Nanobody design against a Desulfovibrio hemerythrin-like protein

The target was a hemerythrin-like domain-containing protein from Desulfovibrio.

Target sequence: MSYIEWSDELSVGYAQLDAQHKVMLEIINELFDSVSHGAGWAAMALIGVRLMEYSQVHFDAEEELMRACDFPGLALHQQEHIRFMEKIRDFMVAVEEGQSTGMLPMELFHFLQSWLAEHIMRMDKEYSVYCRTHQGAA

Starting nanobody, numbered sequentially along the chain: QVQLQESGGGLVQAGGSLRLSCAASGYTFSELIFGWYRQAPGKEREFVAAIGWTGLTLYADSVKGRFTISRDNAKNTVYLQMNSLKPEDTAVYYCAAILVYGSRGPYWGQGTQVTVSS

Backbone model:
């Protein structure tokens, strides 16, 4: 099982958003580390809440940028953000259920890893390119 | 060092209500994420509810709609309101915390016994 590490390919050209993406990757990797070392079952729900709250802070920042530049894909982007938040919740529930059975929901973990990287590369870059070329002609 | 102290446990009839409190000290309260866990005899400690620094909440399916977690930053206290209690809710309830920033923890309280009689 491999971590997703930050690379400059993931940059969206906004320093604040890039920093937030790095933090989200670190939290997801922390969830994996907690699982891999066996000591993290009890804390995984709390780390998941950290991921949910940080993700919301980050998604709010992205959506504000998209709103400020009148990005036409804002609504679709928001739906993807909502879907990600629901998957984090599903992961947390599955982790808690697996604690009693010893079964780890690795498929949901892989989803979170893959989703973030793919979301950045496909959707976040779309608004980044659009907003850079349509930033208010102030 | 984060220190957590639970209170409010006791014996209650099925269908009744109880409110647990968790007083936190030794760290900036607003920079903690809290959870309630419970452990019945012979079972593993299981997640009940969590509350983040923005007030975001998460509940185990078994308690959703019956239990409410909340936090009072002025009193440095986290609460678990438990309604419509069932005998299967009988357990020692533990308060837990992690830092918003950093990887230290989790920190645990000593636990408070909740017993629901049928």
């Amino acid at each position: 099982m491999s971590y997703i590490e930050w690379s400059d390919e993931l940059s969206v050209g906004y320093a604040q958003l890039d920093a937030q993406h790095k933090v989200m990757l670190e939290i997801i990797n922390e969830l994996f580390d907690s699982v891999s070392h066996g000591a993290g079952w009890a804390a995984m729900a709390l780390i998941g809440v950290r991921l949910m709250e940080y993700s919301q802070v980050h998604f709010d920042a992205e959506e504000e940028l998209m709103r400020a530049c009148d990005f036409p894909g804002l609504a679709l982007h928001q739906q993807e953000h909502i879907r990600f938040m629901e998957k984090i919740r599903d992961f947390m529930v599955a982790v808690e259920e697996g604690q009693s059975t010893g079964m780890l929901p690795m498929e949901l973990f892989h989803f979170l890893q893959s989703w973030l990287a793919e979301h950045i590369m496909r959707m976040d870059k779309e608004y980044s390119v659009y907003c850079r070329t349509h930033q208010g002609a102030a | 060092q984060v220190q957590l102290q639970e209170s409010g446990g006791g014996l209650v009839q099925a269908g009744g209500s109880l409110r647990l409190s968790c007083a936190a000290s030794g760290y900036t309260f607003s920079e903690l994420i809290f959870g309630w866990y419970r452990q019945a005899p012979g079972k593993e400690r299981e997640f009940v509810a969590a509350i983040g620094w923005t007030g975001l909440t998460l509940y185990a399916d078994s308690v959703k709609g019956r239990f409410t977690i909340s936090r009072d930053n002025a009193k440095n206290t986290v609460y678990l309101q438990m309604n419509s209690l069932k005998p299967e809710d009988t357990a020692v309830y533990y308060c837990a915390a992690i830092l918003v920033y950093g990887s230290r923890g989790p920190y645990w309280g000593q636990g408070t016994q909740v017993t629901v009689s049928s």

All structures and binding outcomes here were predicted by computation, and none was measured in an experiment.

Trial 1 made the mutation L56F in the nanobody's CDR2, where the leucine lay against target M52 and E53 and hydrogen-bonded to E53 through its backbone. The variant was expected to be a stronger binder and became the incumbent. The phenylalanine kept those contacts and also reached target V49, so the larger ring probably covered more of this hydrophobic stretch of helix.

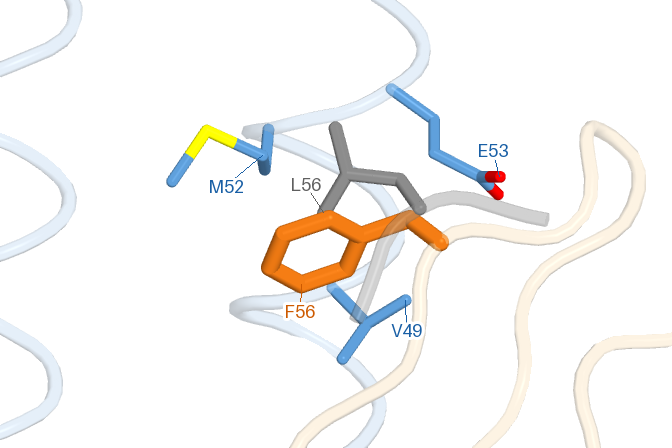
L56F beside target V49, M52 and E53, with the old side chain in gray, the new one in orange and target residues in blue. In every panel, a dashed line is a polar contact in that particular model; a bond that most other predictions lack is treated as absent in the text.

Trial 2 combined F34N in CDR1 with I51T and G52L in CDR2. F34 had only grazed target L46, I51 target V49, and G52 target V49 and E53. Predicted binding was about unchanged, and the incumbent stayed. The nanobody adopted a different pose, with L52 against target M92 and no lasting contact from N34 or T51. It may have shifted to make room for the leucine.

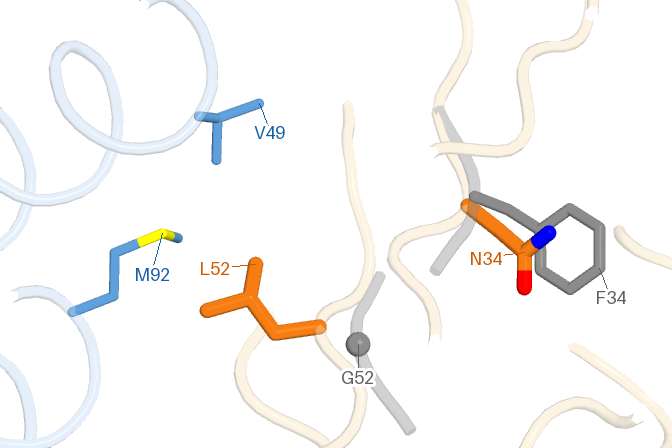
G52L and F34N with target V49 and M92, the old binder superimposed on the new pose.

Trial 3 tested G52D with A96M and I98W in CDR3. G52 sat at the edge of target V49 and E53, A96 brushed target L46, and I98 rested on target L46, I47 and R50. The result was expected to be a far weaker binder. It could not be placed on the target with confidence. A charge near target E53 or excess bulk around L46 could each have been responsible.

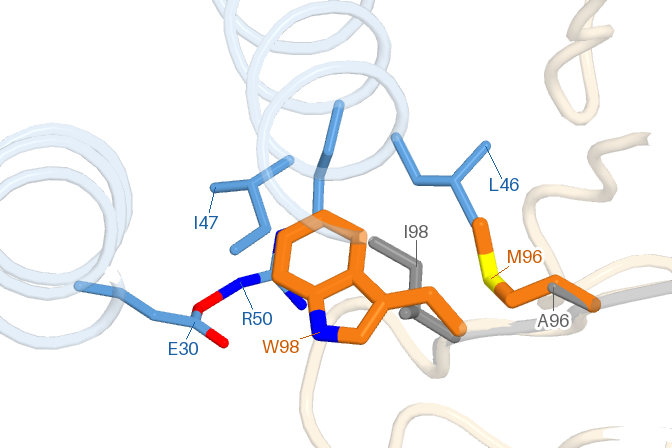
I98W and A96M superimposed on the incumbent's pose, with target E30, L46, I47 and R50.

Trial 4 introduced G55I, I98T and P106T. The backbone of G55 had hydrogen-bonded to target E53, I98 had covered target L46, I47 and R50, and P106 had met target A43. A weaker binder was predicted. I55 lost the hydrogen bond, T98 kept only target L46, and T106 merely skimmed target A43 and L46, although binder Y101 picked up target V23. The combined losses probably outweighed that gain.

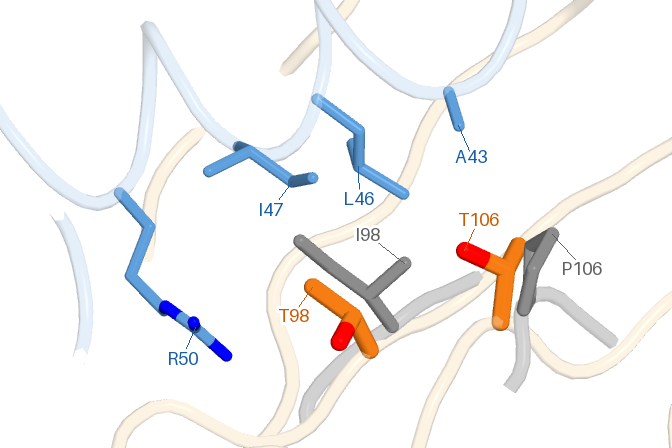
I98T and P106T with target A43, L46, I47 and R50.

In trial 5 the mutations were I33A, L99N and Y101T. I33 in CDR1 had pressed against target V49 and R50, L99 had grazed R50, and Y101 had leaned on target Y54. This variant was expected to bind more weakly. The replacements made only faint contacts, while binder G55 lost its bond to target E53, L58 left target V49, and I98 left target I47. Trimming several side chains seemed to loosen the wider interface.

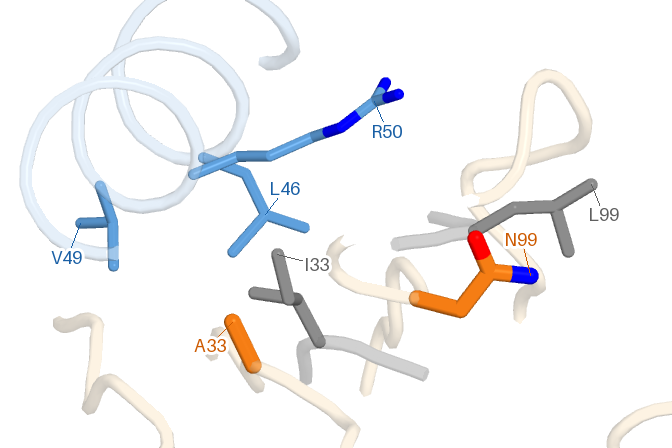
I33A and L99N with target L46, V49 and R50.

Trial 6 was the single mutation T54Y in CDR2. The threonine had nestled against target E53, hydrogen-bonding to it through both backbone and side chain. The prediction was for a weaker binder. The new tyrosine reached target Q56 and V57 and hydrogen-bonded to D60, but its side chain no longer bonded to E53. Binder W53 also lost its packing against E53, and F56 its backbone bond. The network around this glutamate was apparently worth more than the added surface.

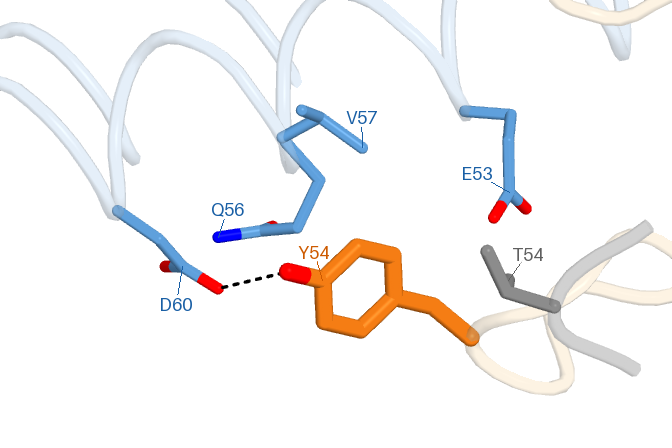
T54Y with target E53, Q56, V57 and D60.

Trial 7 brought together I33M, F34N and I51L. I33 had sat on target V49 and R50, while F34 and I51 had lightly touched target L46 and V49, respectively. The variant was expected to be a much weaker binder, and no reliable pose emerged to show why. F34N had been tolerated in trial 2, though with other mutations and in another pose.

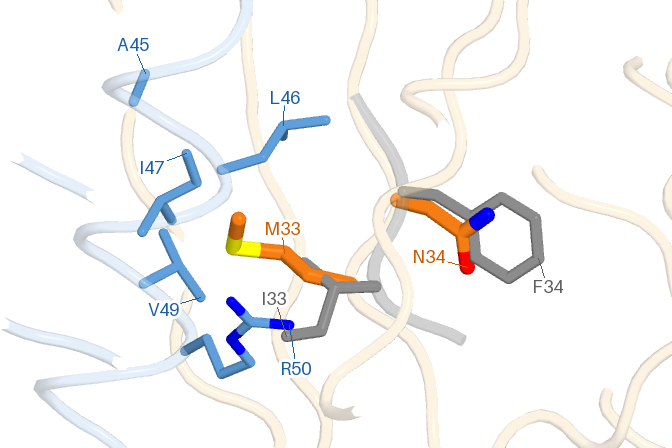
I33M and F34N superimposed on the incumbent's pose, with target A45, L46, I47, V49 and R50.

Trial 8 made W53N, I98S and L99I. W53 had lain against target E53 and Y54, I98 against target L46, I47 and R50, and L99 at the fringe of R50. The variant was expected to bind about as well as the incumbent, which was retained. N53 kept only the backbone bond to target E53, S98 made little contact, and G55 lost its bond to E53. A new backbone hydrogen bond from I99 to target R50 may have offset those losses.

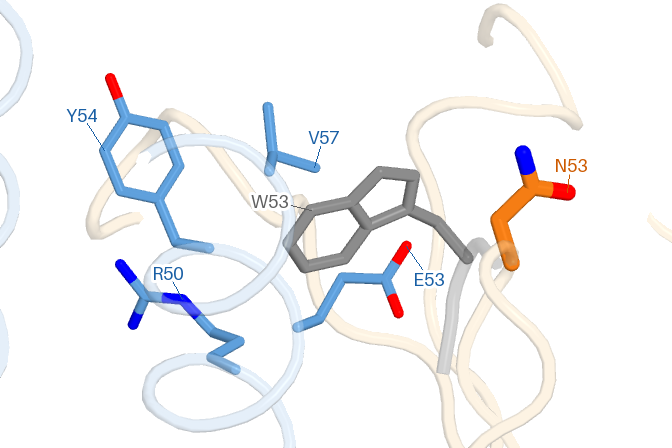
W53N with target R50, E53, Y54 and V57.

Trial 9 tested A50L alone, at a CDR2 position in slight contact with target L46 and V49. A far weaker binder was expected, and the complex could not be modelled confidently. The alanine probably occupied a space too tight for leucine, so light contact need not have meant spare room.

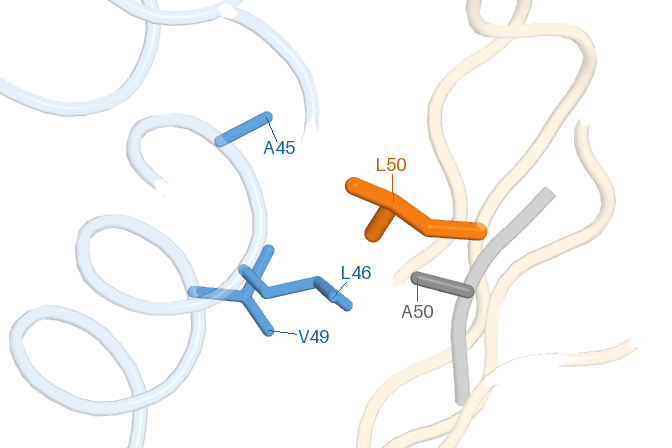
A50L with target A45, L46 and V49.

Trial 10 combined G35Y in CDR1 with A97R and L99N in CDR3. G35 and A97 had both grazed target L46, and L99 had grazed target R50. This too was expected to be a much weaker binder, with no dependable pose. Large side chains may have crowded target L46, although the effects of the mutations could not be separated.

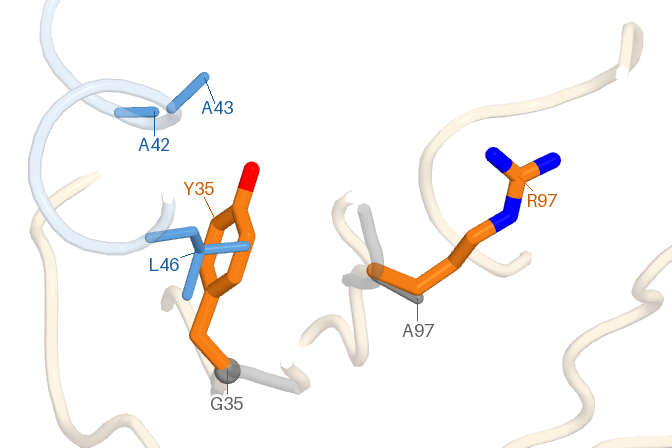
G35Y and A97R superimposed on the incumbent's pose, with target A42, A43 and L46.

Trial 11 made F56L, L99P and P106M. F56 had contacted target V49, M52 and E53, L99 had brushed target R50, and P106 had rested on target A43. Expected to be a stronger binder, this variant became the incumbent. The restored L56 kept the phenylalanine's contacts, P99 still only brushed R50, and M106 spanned target A43 and L46. In the nanobody framework, F47 gained target V95, and D61 formed a backbone-to-backbone hydrogen bond with target E96. The methionine's longer hydrophobic reach may have helped, as may stiffening of CDR3 by the new proline, but neither was tested alone.

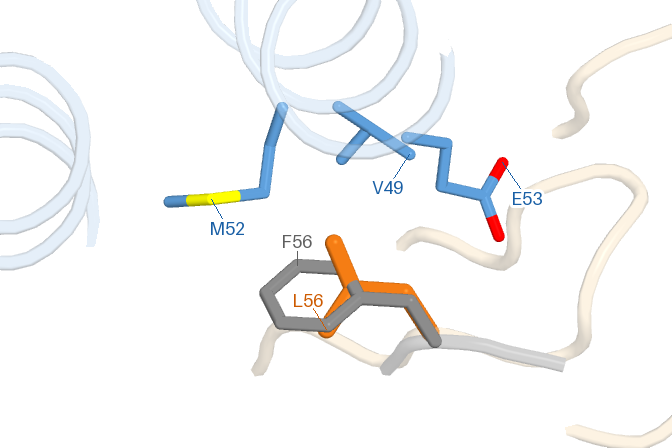
F56L with target V49, M52 and E53.

Trial 12 introduced Y59F, I98L and Y101M. Y59 had skimmed target E96, I98 had covered target L46, I47 and R50, and Y101 had met target Y54. The outcome was a weaker predicted binder than the new incumbent. Each replacement touched the same target residues as before, so the contacts did not explain the decline.

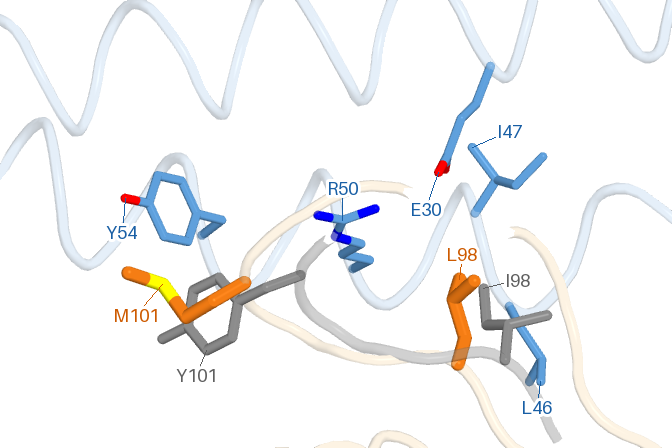
I98L and Y101M with target E30, L46, I47, R50 and Y54.

Trial 13 was G52K alone, replacing the glycine that lay just within reach of target V49 and E53. The variant was expected to be a far weaker binder and had no trustworthy pose. Although lysine could in principle pair with E53, there was probably little room for a side chain here. That reading also fitted the lost pose with aspartate in trial 3 and the altered pose with leucine in trial 2.

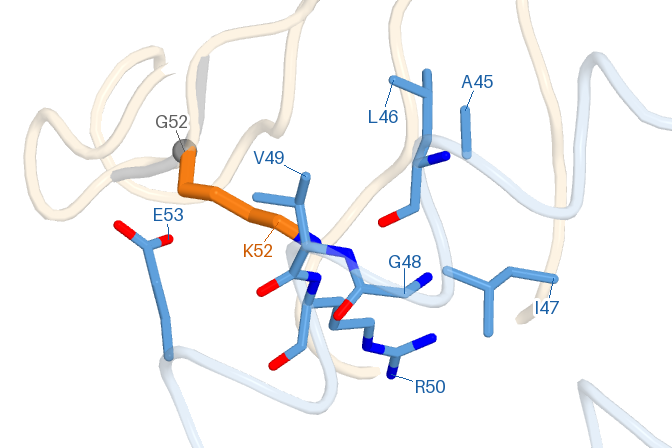
G52K superimposed on the incumbent's pose, with target A45 through R50 and E53.

Trial 14 combined T54P, Y59W and V100I. T54 had hydrogen-bonded to target E53, Y59 had grazed target E96, and the backbone of V100 had bonded to target R50. Binding was predicted to be far weaker, and the pose was uncertain. Proline has neither a backbone NH nor a hydroxyl to offer E53, making T54P a plausible cause, though the other mutations may have contributed.

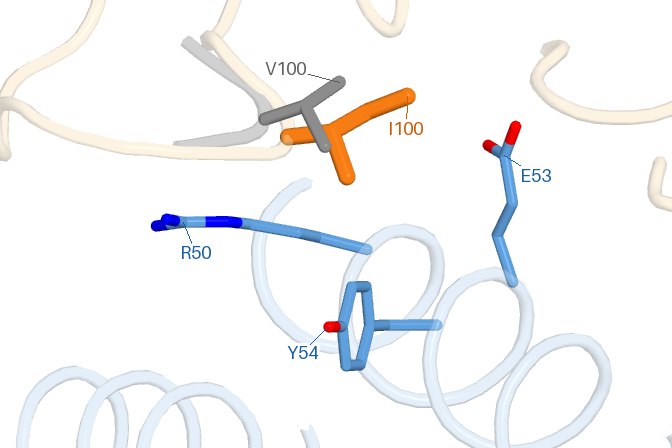
V100I with target R50, E53 and Y54.

Trial 15 made L56I, I98R and Y101F. L56 had lain along target V49, M52 and E53, I98 on target L46, I47 and R50, and Y101 on target Y54. The variant was expected to be a much weaker binder. I56 kept only target M52 and lost the backbone bond to E53, while F101 still met target Y54. R98 retained target L46 and formed a salt bridge with E30, but came close to the like-charged R50. Binder W53 left R50, gaining target V57 and a hydrogen bond to E53, while I33 lost target L46 and F47 lost target V95. Repulsion and poorer packing probably outweighed the new bonds.

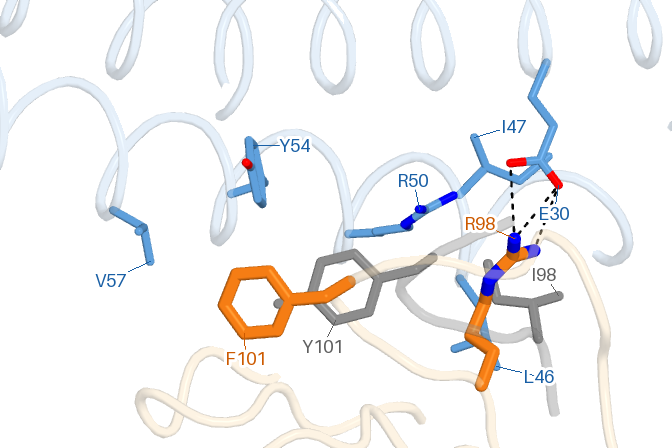
I98R and Y101F with target E30, L46, I47, R50, Y54 and V57.

The best design overall came from trial 11. Because position 56 had reverted, it differed from the start only by L99P and P106M, and with that pair it was expected to be a far stronger binder than the starting nanobody.

Final sequence: QVQLQESGGGLVQAGGSLRLSCAASGYTFSELIFGWYRQAPGKEREFVAAIGWTGLTLYADSVKGRFTISRDNAKNTVYLQMNSLKPEDTAVYYCAAIPVYGSRGMYWGQGTQVTVSS

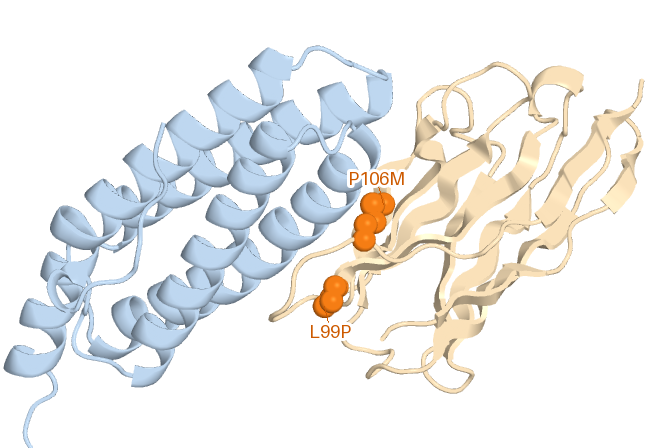
The final complex, with the target in pale blue, the binder in pale orange and side chains that differ from the start as orange spheres.

The predictions favored hydrophobic cover for the target's helical face from A42 to V49, supplied in the confidently modelled final interface by binder I33, Y37, F47, L56, L58, I98 and M106. Position 56 accepted leucine or phenylalanine, and M106 was favored together with P99. Target E53 called for hydrogen bonds from the backbone of binder residues 53 to 56 and a small hydroxyl-bearing side chain at 54. Binder W53 and Y101 laid aromatic rings against target Y54, although W53 and I98 were replaceable in one combination. The backbone of binder V100 bonded to target R50, and framework D61 and K64 held target E96 by a backbone bond and a salt bridge, respectively.

The predictions disfavored leucine at binder position 50, lysine at 52 and tyrosine at 54. Less directly, the combined mutations argued against bulk at binder positions 35, 96 and 97, replacing I33, and placing a positive charge at 98 beside target R50.